# Reshaping a minibinder against the splicing factor PWI

The starting design is a 67-residue minibinder that lays two of its three helices against a mostly helical surface of the splicing factor PWI from Botryosphaeriaceae. None of these binders has been made or assayed; structures and outcomes alike are computed.

Target sequence: MKLLKSTKFPPEFEEKVDTTKVQMDIMKKWIATKIQQILENDDDMVVDFVYNLLDGERYPDPKKLQIALGGFLHEDAPRFVKEFWSLCLSAQSNKDTLGVPRELLEMKKDEMKQDKVRRIHPV

Starting design: SEEDEIIYEISERNGELYRKYRKNKKFLSIIKSFKKVFVKILKGGEDSLEEKLEQIKALESFFESAQ

Here is the predicted structure of the unmutated complex.
Amino acid sequence: MKLLKSTKFPPEFEEKVDTTKVQMDIMKKWIATKIQQILENDDDMVVDFVYNLLDGERYPDPKKLQIALGGFLHEDAPRFVKEFWSLCLSAQSNKDTLGVPRELLEMKKDEMKQDKVRRIHPV
Amino acid sequence: SEEDEIIYEISERNGELYRKYRKNKKFLSIIKSFKKVFVKILKGGEDSLEEKLEQIKALESFFESAQ
Repeated sequence: MKLLKSTKFPPEFEEKVDTTKVQMDIMKKWIATKIQQILENDDDMVVDFVYNLLDGERYPDPKKLQIALGGFLHEDAPRFVKEFWSLCLSAQSNKDTLGVPRELLEMKKDEMKQDKVRRIHPV
Repeated sequence: SEEDEIIYEISERNGELYRKYRKNKKFLSIIKSFKKVFVKILKGGEDSLEEKLEQIKALESFFESAQ
């Protein structure tokens, strides 16, 4: 199959991500949520695959990540990796978020506030 | 590149095995072993590409005979 040779990668994949500048535990939560939404199941086999690819990699390769996920995610692999990479680039360049993408920081803050304040019993 | 083409083909095979057998306990450990070899190839390591490909070929042959 020659689909790989005709594949166009987003220009942002040429930008390096230094994972020491990104809160990867935050990114891992996003990864798990997104992949389980794509697959429509709670199975963590593909999530764990992605975690293992990122583990120990200071400068991950988004092109290889997209290629490796193609068999699992098909047409969703380019969208997933593009969004993942964009969040990482945002996190590492945004000095006021200390390595967290702003969008995920606001979502995490809301979750923490809801957990502390929300003691409402089910009706 | 030739490595990228190999990664693409392995990913397609891995995805098919996962979707077909992910709920079958007797194949679960084999699928996990296949994914471990795939991760090893993607991250490089000390094994040569030929050695990694031999490991994948052996696992694929095992899957073919087990079906």

On binder helix 1, I7 rests against target K64 and I67, S11 hydrogen-bonds to the target backbone, and Y18 reaches target D43, M45, V46 and F72. Helix 2 sets K35, F38, V39 and L42 along target M45, F49 and L53. Each candidate is made from, and compared with, the current lead, the best design so far.

## 1. N14D

N14, on helix 1, lies against target F72. With aspartate there, the candidate is superior by the score and becomes the current lead.

D14 keeps the same contact. Binder K32 now meets target M45, while R22 loses its salt bridge to target D43, and F38 and L42 leave target A68. These shifts do not readily explain the gain.

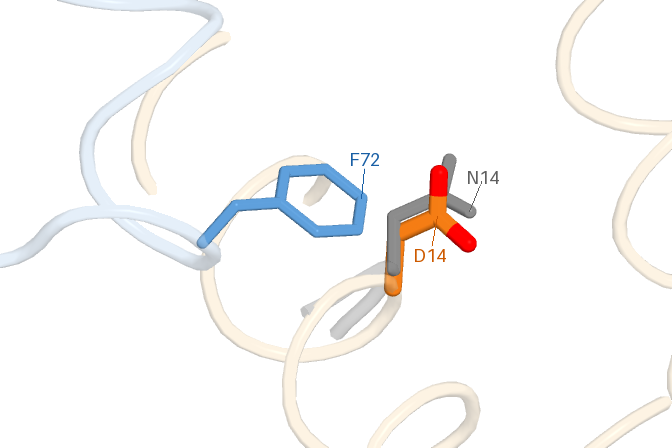
N14D beside target F72, with the old side chain gray, the new one orange and the target residue blue. These views use one predicted model apiece and draw its polar contacts as dashes; the text follows the consensus of the predictions, so the two can differ.

## 2. L42Q

L42, on helix 2, has no persistent target contact in the current lead. Its replacement by glutamine is far inferior by the score.

Q42 does touch target L53, but an added contact need not help. Placing an amide on this nonpolar surface probably costs more in lost hydration than it returns in packing.

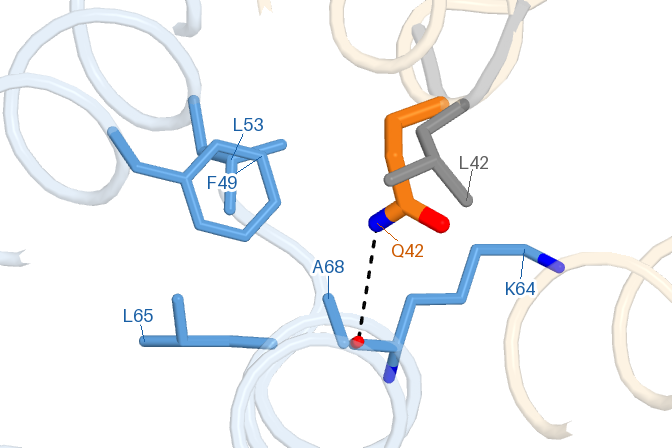
L42Q among target F49, L53, K64, L65 and A68.

## 3. R22Y

Tyrosine replaces R22, a loop residue that only grazes target N41. By the score, this candidate is much inferior.

No reliable binding pose emerges, so the cause is uncertain. A rigid ring may suit this polar edge less well than a flexible, charged chain.

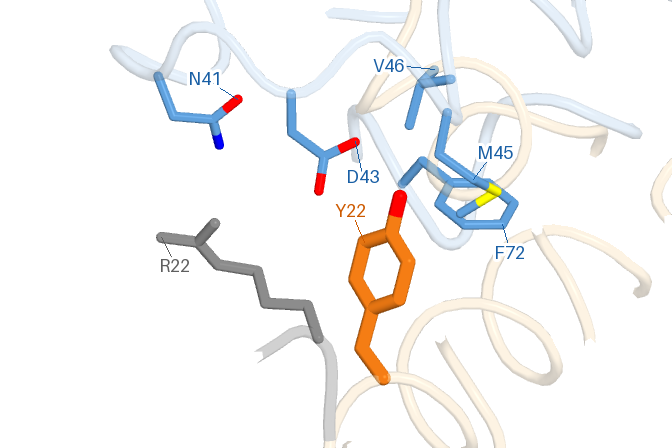
R22Y overlaid on the earlier design's pose, near target N41, D43 and M45.

## 4. G15W

G15, on helix 1, brushes target G71 and F72. Tryptophan here proves far inferior by the score.

The binder can no longer be placed with confidence. Glycine's light contact may reflect an approach so close that there is no room for an indole ring.

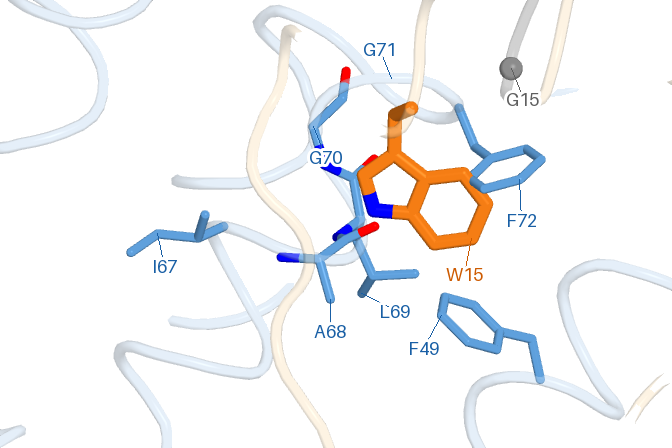
G15W superimposed on the earlier design's pose, with target F49 and I67 through F72.

## 5. Y18E

Glutamate replaces Y18 of helix 1, which hydrogen-bonds to target D43 and nestles against it and target M45, V46 and F72. The result is markedly inferior by the score.

The model yields no trustworthy pose. Glutamate presumably removes the aromatic cover from a hydrophobic patch while bringing like charge toward target D43.

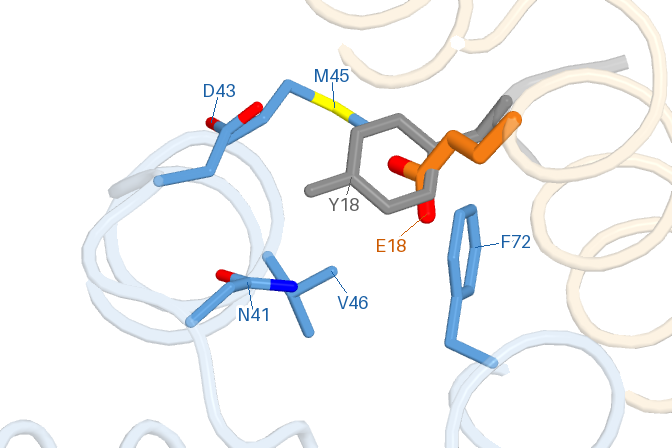
Y18E overlaid on the earlier design's pose, with target D43, M45, V46 and F72.

## 6. D4Y, I7M and V39M

On helix 1, D4 forms a salt bridge with target K64 and touches target I67, while I7 contacts target I67 and A68. On helix 2, V39 meets target F49, N52 and L53. Together, the three replacements are inferior by the score.

Y4 and M7 both lie against target K64 and I67, giving up the salt bridge and the contact with target A68, respectively. M39 keeps valine's partners, but binder K43 loses its hold on target N52 and L53. Although S11 gains hydrogen bonds, the added bulk may fit poorly; no single replacement can be blamed.

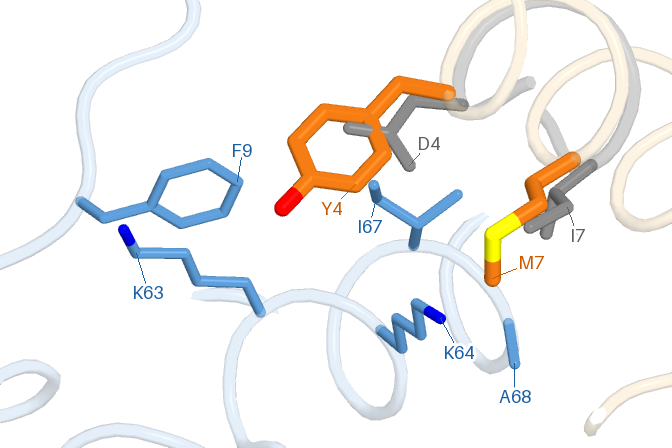
D4Y and I7M near target K64, I67 and A68.

## 7. D14G

Glycine removes the D14 side chain that rests on target F72. The score marks this candidate as far inferior.

G14 scarcely reaches the ring, and binder K35 trades target F49 for a salt bridge to target D48. Lost packing and glycine's tendency to loosen helices are both plausible causes.

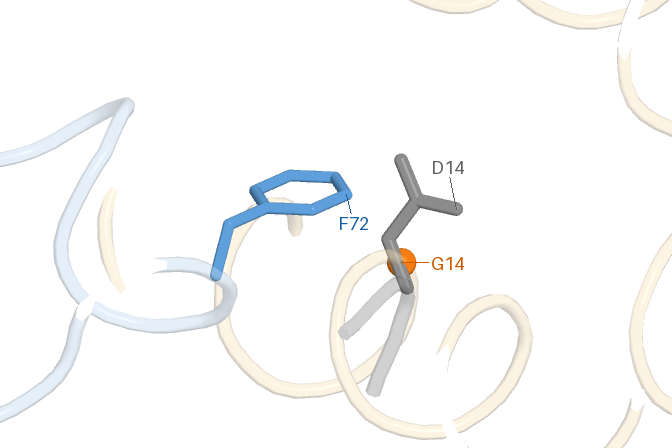
D14G next to target F72.

## 8. D14L

The same D14, against target F72, now becomes leucine. This candidate is superior by the score and takes over as the current lead.

L14 also contacts that ring. Binder R22 and K35 gain salt bridges to target D43 and D48, while R19 loses hydrogen bonds to target G71 and H74. Leucine favors a helix more than asparagine, aspartate or glycine does, and suits an aromatic neighbor; either property may help.

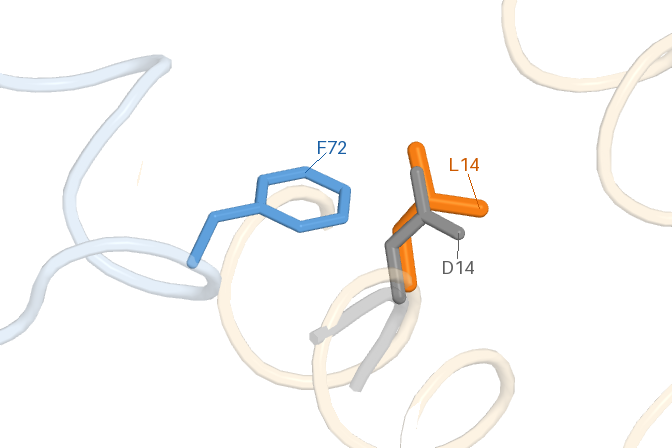
D14L next to target F72.

## 9. I7L

I7 now sits against target K64, I67 and A68. Its isomer, leucine, is far inferior by the score.

L7 retains the first two partners but loses target A68, as methionine did in candidate 6. Isoleucine's branch near the backbone seems to fill a space that hydrophobicity alone cannot.

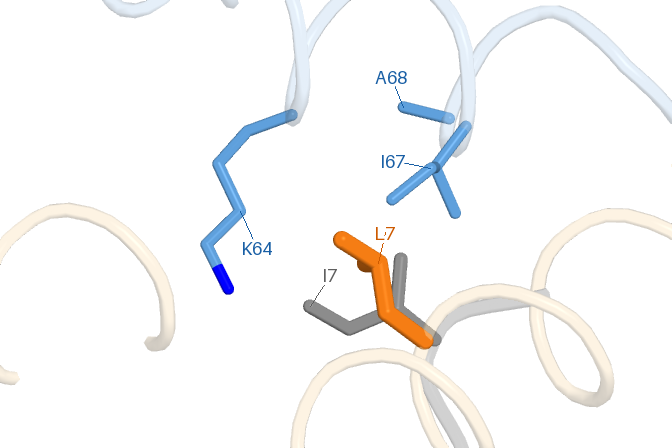
I7L against target K64, I67 and A68.

## 10. V39A

Alanine shortens V39, which spans target F49, N52 and L53. By the score, the candidate is greatly inferior to the current lead.

A39 reaches only target N52, and binder K35 slips off target M45. The missing methyl groups probably leave a gap under helix 2.

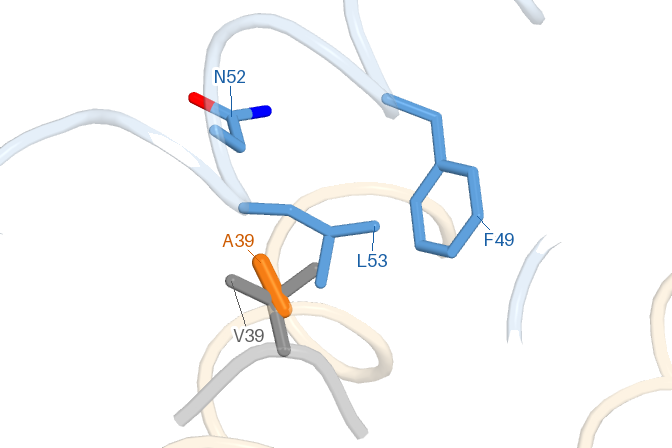
V39A facing target F49, N52 and L53.

## 11. E3F

E3, near the start of helix 1, makes only glancing contact with target K64. Phenylalanine is superior by the score and is carried forward.

F3 itself has no lasting target contact. Target K64 instead gains a salt bridge to binder E46 and a hydrogen bond to the backbone of binder L42, while parting from I7. Binder Y8 also picks up target K2. The benefit looks indirect: removing one carboxylate may free target K64 to pair with another.

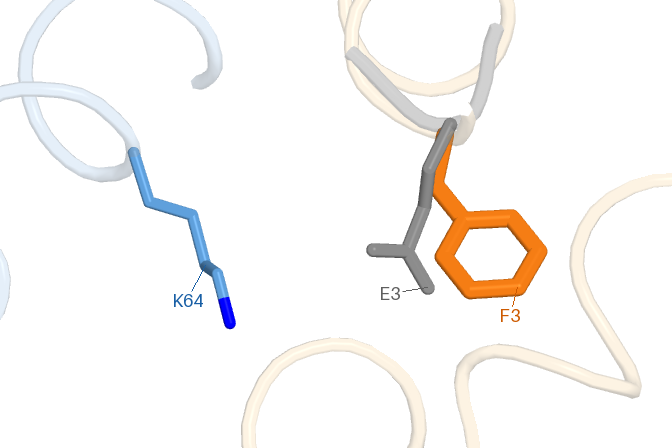
E3F near target K64.

## 12. Y8Q, K35M and I56V

Y8 on helix 1 touches target K2 and L4. K35 on helix 2 lies across target M45 and F49 and pairs with target D48, while I56 on helix 3 has no stable target contact. The combination is superior by the score, and all three replacements enter the current lead.

M35 gives up the salt bridge but contacts target M45, F49 and now F72, which binder L14 leaves. Q8 only skims target L4 and I67, and V56 stays out of the interface. Methionine joining that hydrophobic cluster is an attractive explanation, but no candidate isolates it.

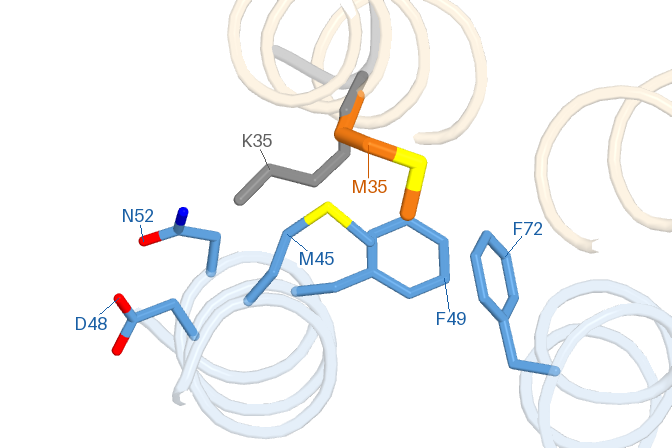
K35M among target M45, D48, F49, N52 and F72.

## 13. F38A

F38, on helix 2, leans on target F49. Trimming it to alanine leaves the design far inferior by the score.

A38 still touches that residue, but binder I7 loses target A68 and E46 loses its bridge to target K64. The ring may both fill the interface and brace the binder's helices.

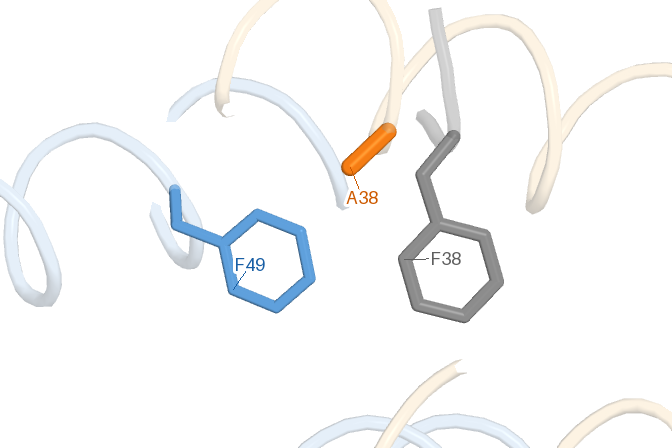
F38A opposite target F49.

## 14. S11M

S11, on helix 1, sits against target A68 and hydrogen-bonds to the backbone of target A68 and G71. Methionine is much inferior by the score.

M11 contacts target F49, A68 and F72, but the hydrogen bonds vanish. Binder I7 also loses target I67 and A68, and F38 loses target F49. The longer chain apparently gains its packing at its neighbors' expense.

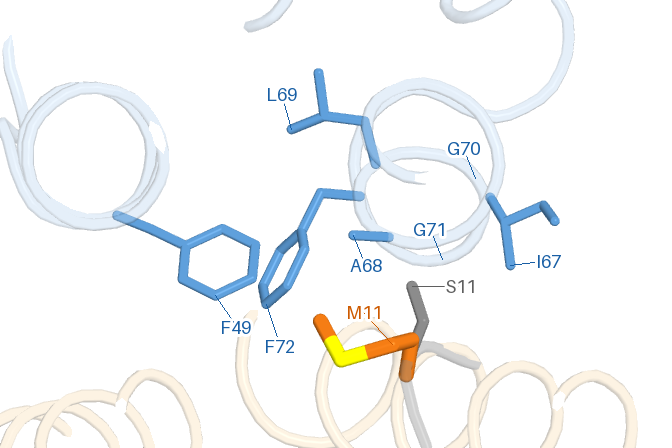
S11M with target F49 and I67 through F72.

## 15. D4N

Asparagine replaces D4, which now rests on target L4 and I67. The two designs are about level by the score, so D4 stays.

N4 keeps both contacts, suggesting that the charge matters little in this setting.

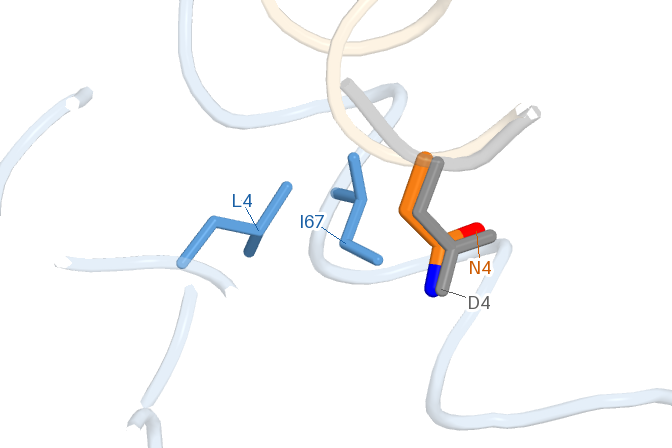
D4N beside target L4 and I67.

## 16. S11Q, G15W and K32M

S11 hydrogen-bonds to the backbone of target A68 and G71, and G15 lightly touches target G71 and F72. K32, on helix 2, forms a salt bridge with target D44 and lies against target M45. Replacing all three gives a candidate far inferior by the score.

No dependable pose is found. G15W did this alone in an earlier lead, so crowding along helix 1 is likely, though the three effects cannot be separated.

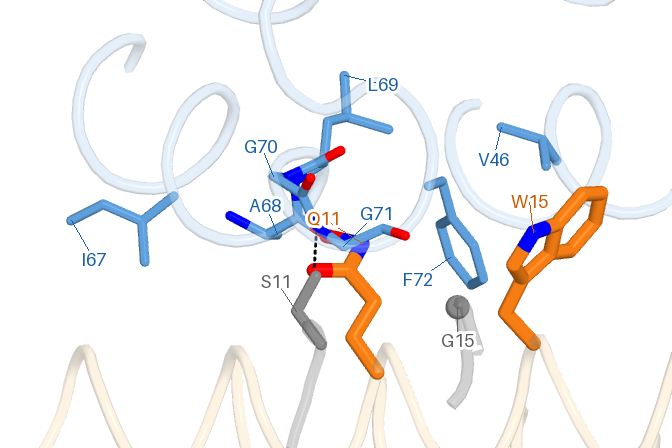
S11Q and G15W overlaid on the earlier design's pose, with target V46 and I67 through F72.

## 17. V39T

Threonine swaps a hydroxyl for one methyl of V39, which contacts target F49, N52 and L53. The score is essentially unchanged, and the current lead keeps valine.

T39 holds target N52 and L53 but not F49. Set beside alanine, this suggests that a branched chain reaching target L53 matters more than a wholly nonpolar one.

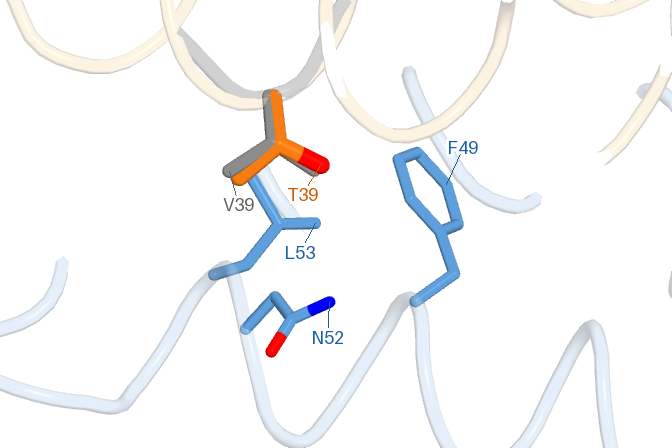
V39T facing target F49, N52 and L53.

## What this target wants from a binder

The best design is candidate 12, carrying E3F, Y8Q, N14L, K35M and I56V relative to the start. It is far superior to the starting design by the score, and its interface is confidently predicted.

Final design: SEFDEIIQEISERLGELYRKYRKNKKFLSIIKSFMKVFVKILKGGEDSLEEKLEQVKALESFFESAQ

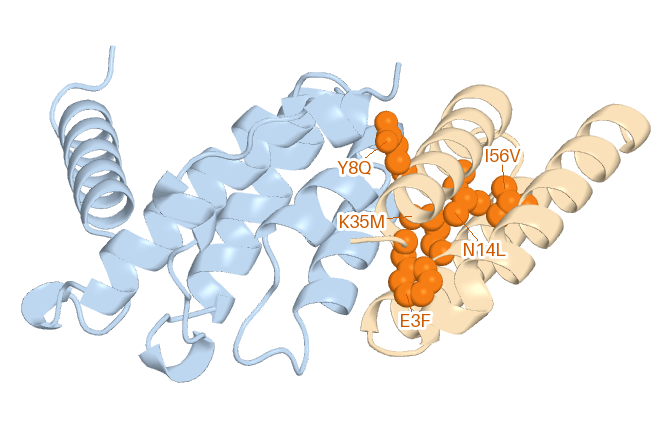
The final complex, with the target pale blue, the binder pale orange and side chains that differ from the start as orange spheres.

The predictions favor close hydrophobic cover over target M45, F49, L53 and F72. The binder supplies it with aromatic Y18 and F38, leucine at 42 and a compact branched residue, valine or threonine, at 39. M35 joins this cluster, though its separate contribution is unknown.

Along target I67 through F72, they favor isoleucine at binder position 7, a small hydrogen-bonding serine at 11 and glycine at 15, with helix-forming leucine at 14. At the rim, binder K32 and E46 pair with target D44 and K64, arginine is preferred to tyrosine at 22, and phenylalanine to glutamate at 3. Position 4 accepts aspartate or asparagine.

For predicted binding, the changes to avoid are bulk at binder positions 11 and 15, leucine at 7, glycine at 14, an acid at 18, alanine at 38 or 39, and glutamine at 42.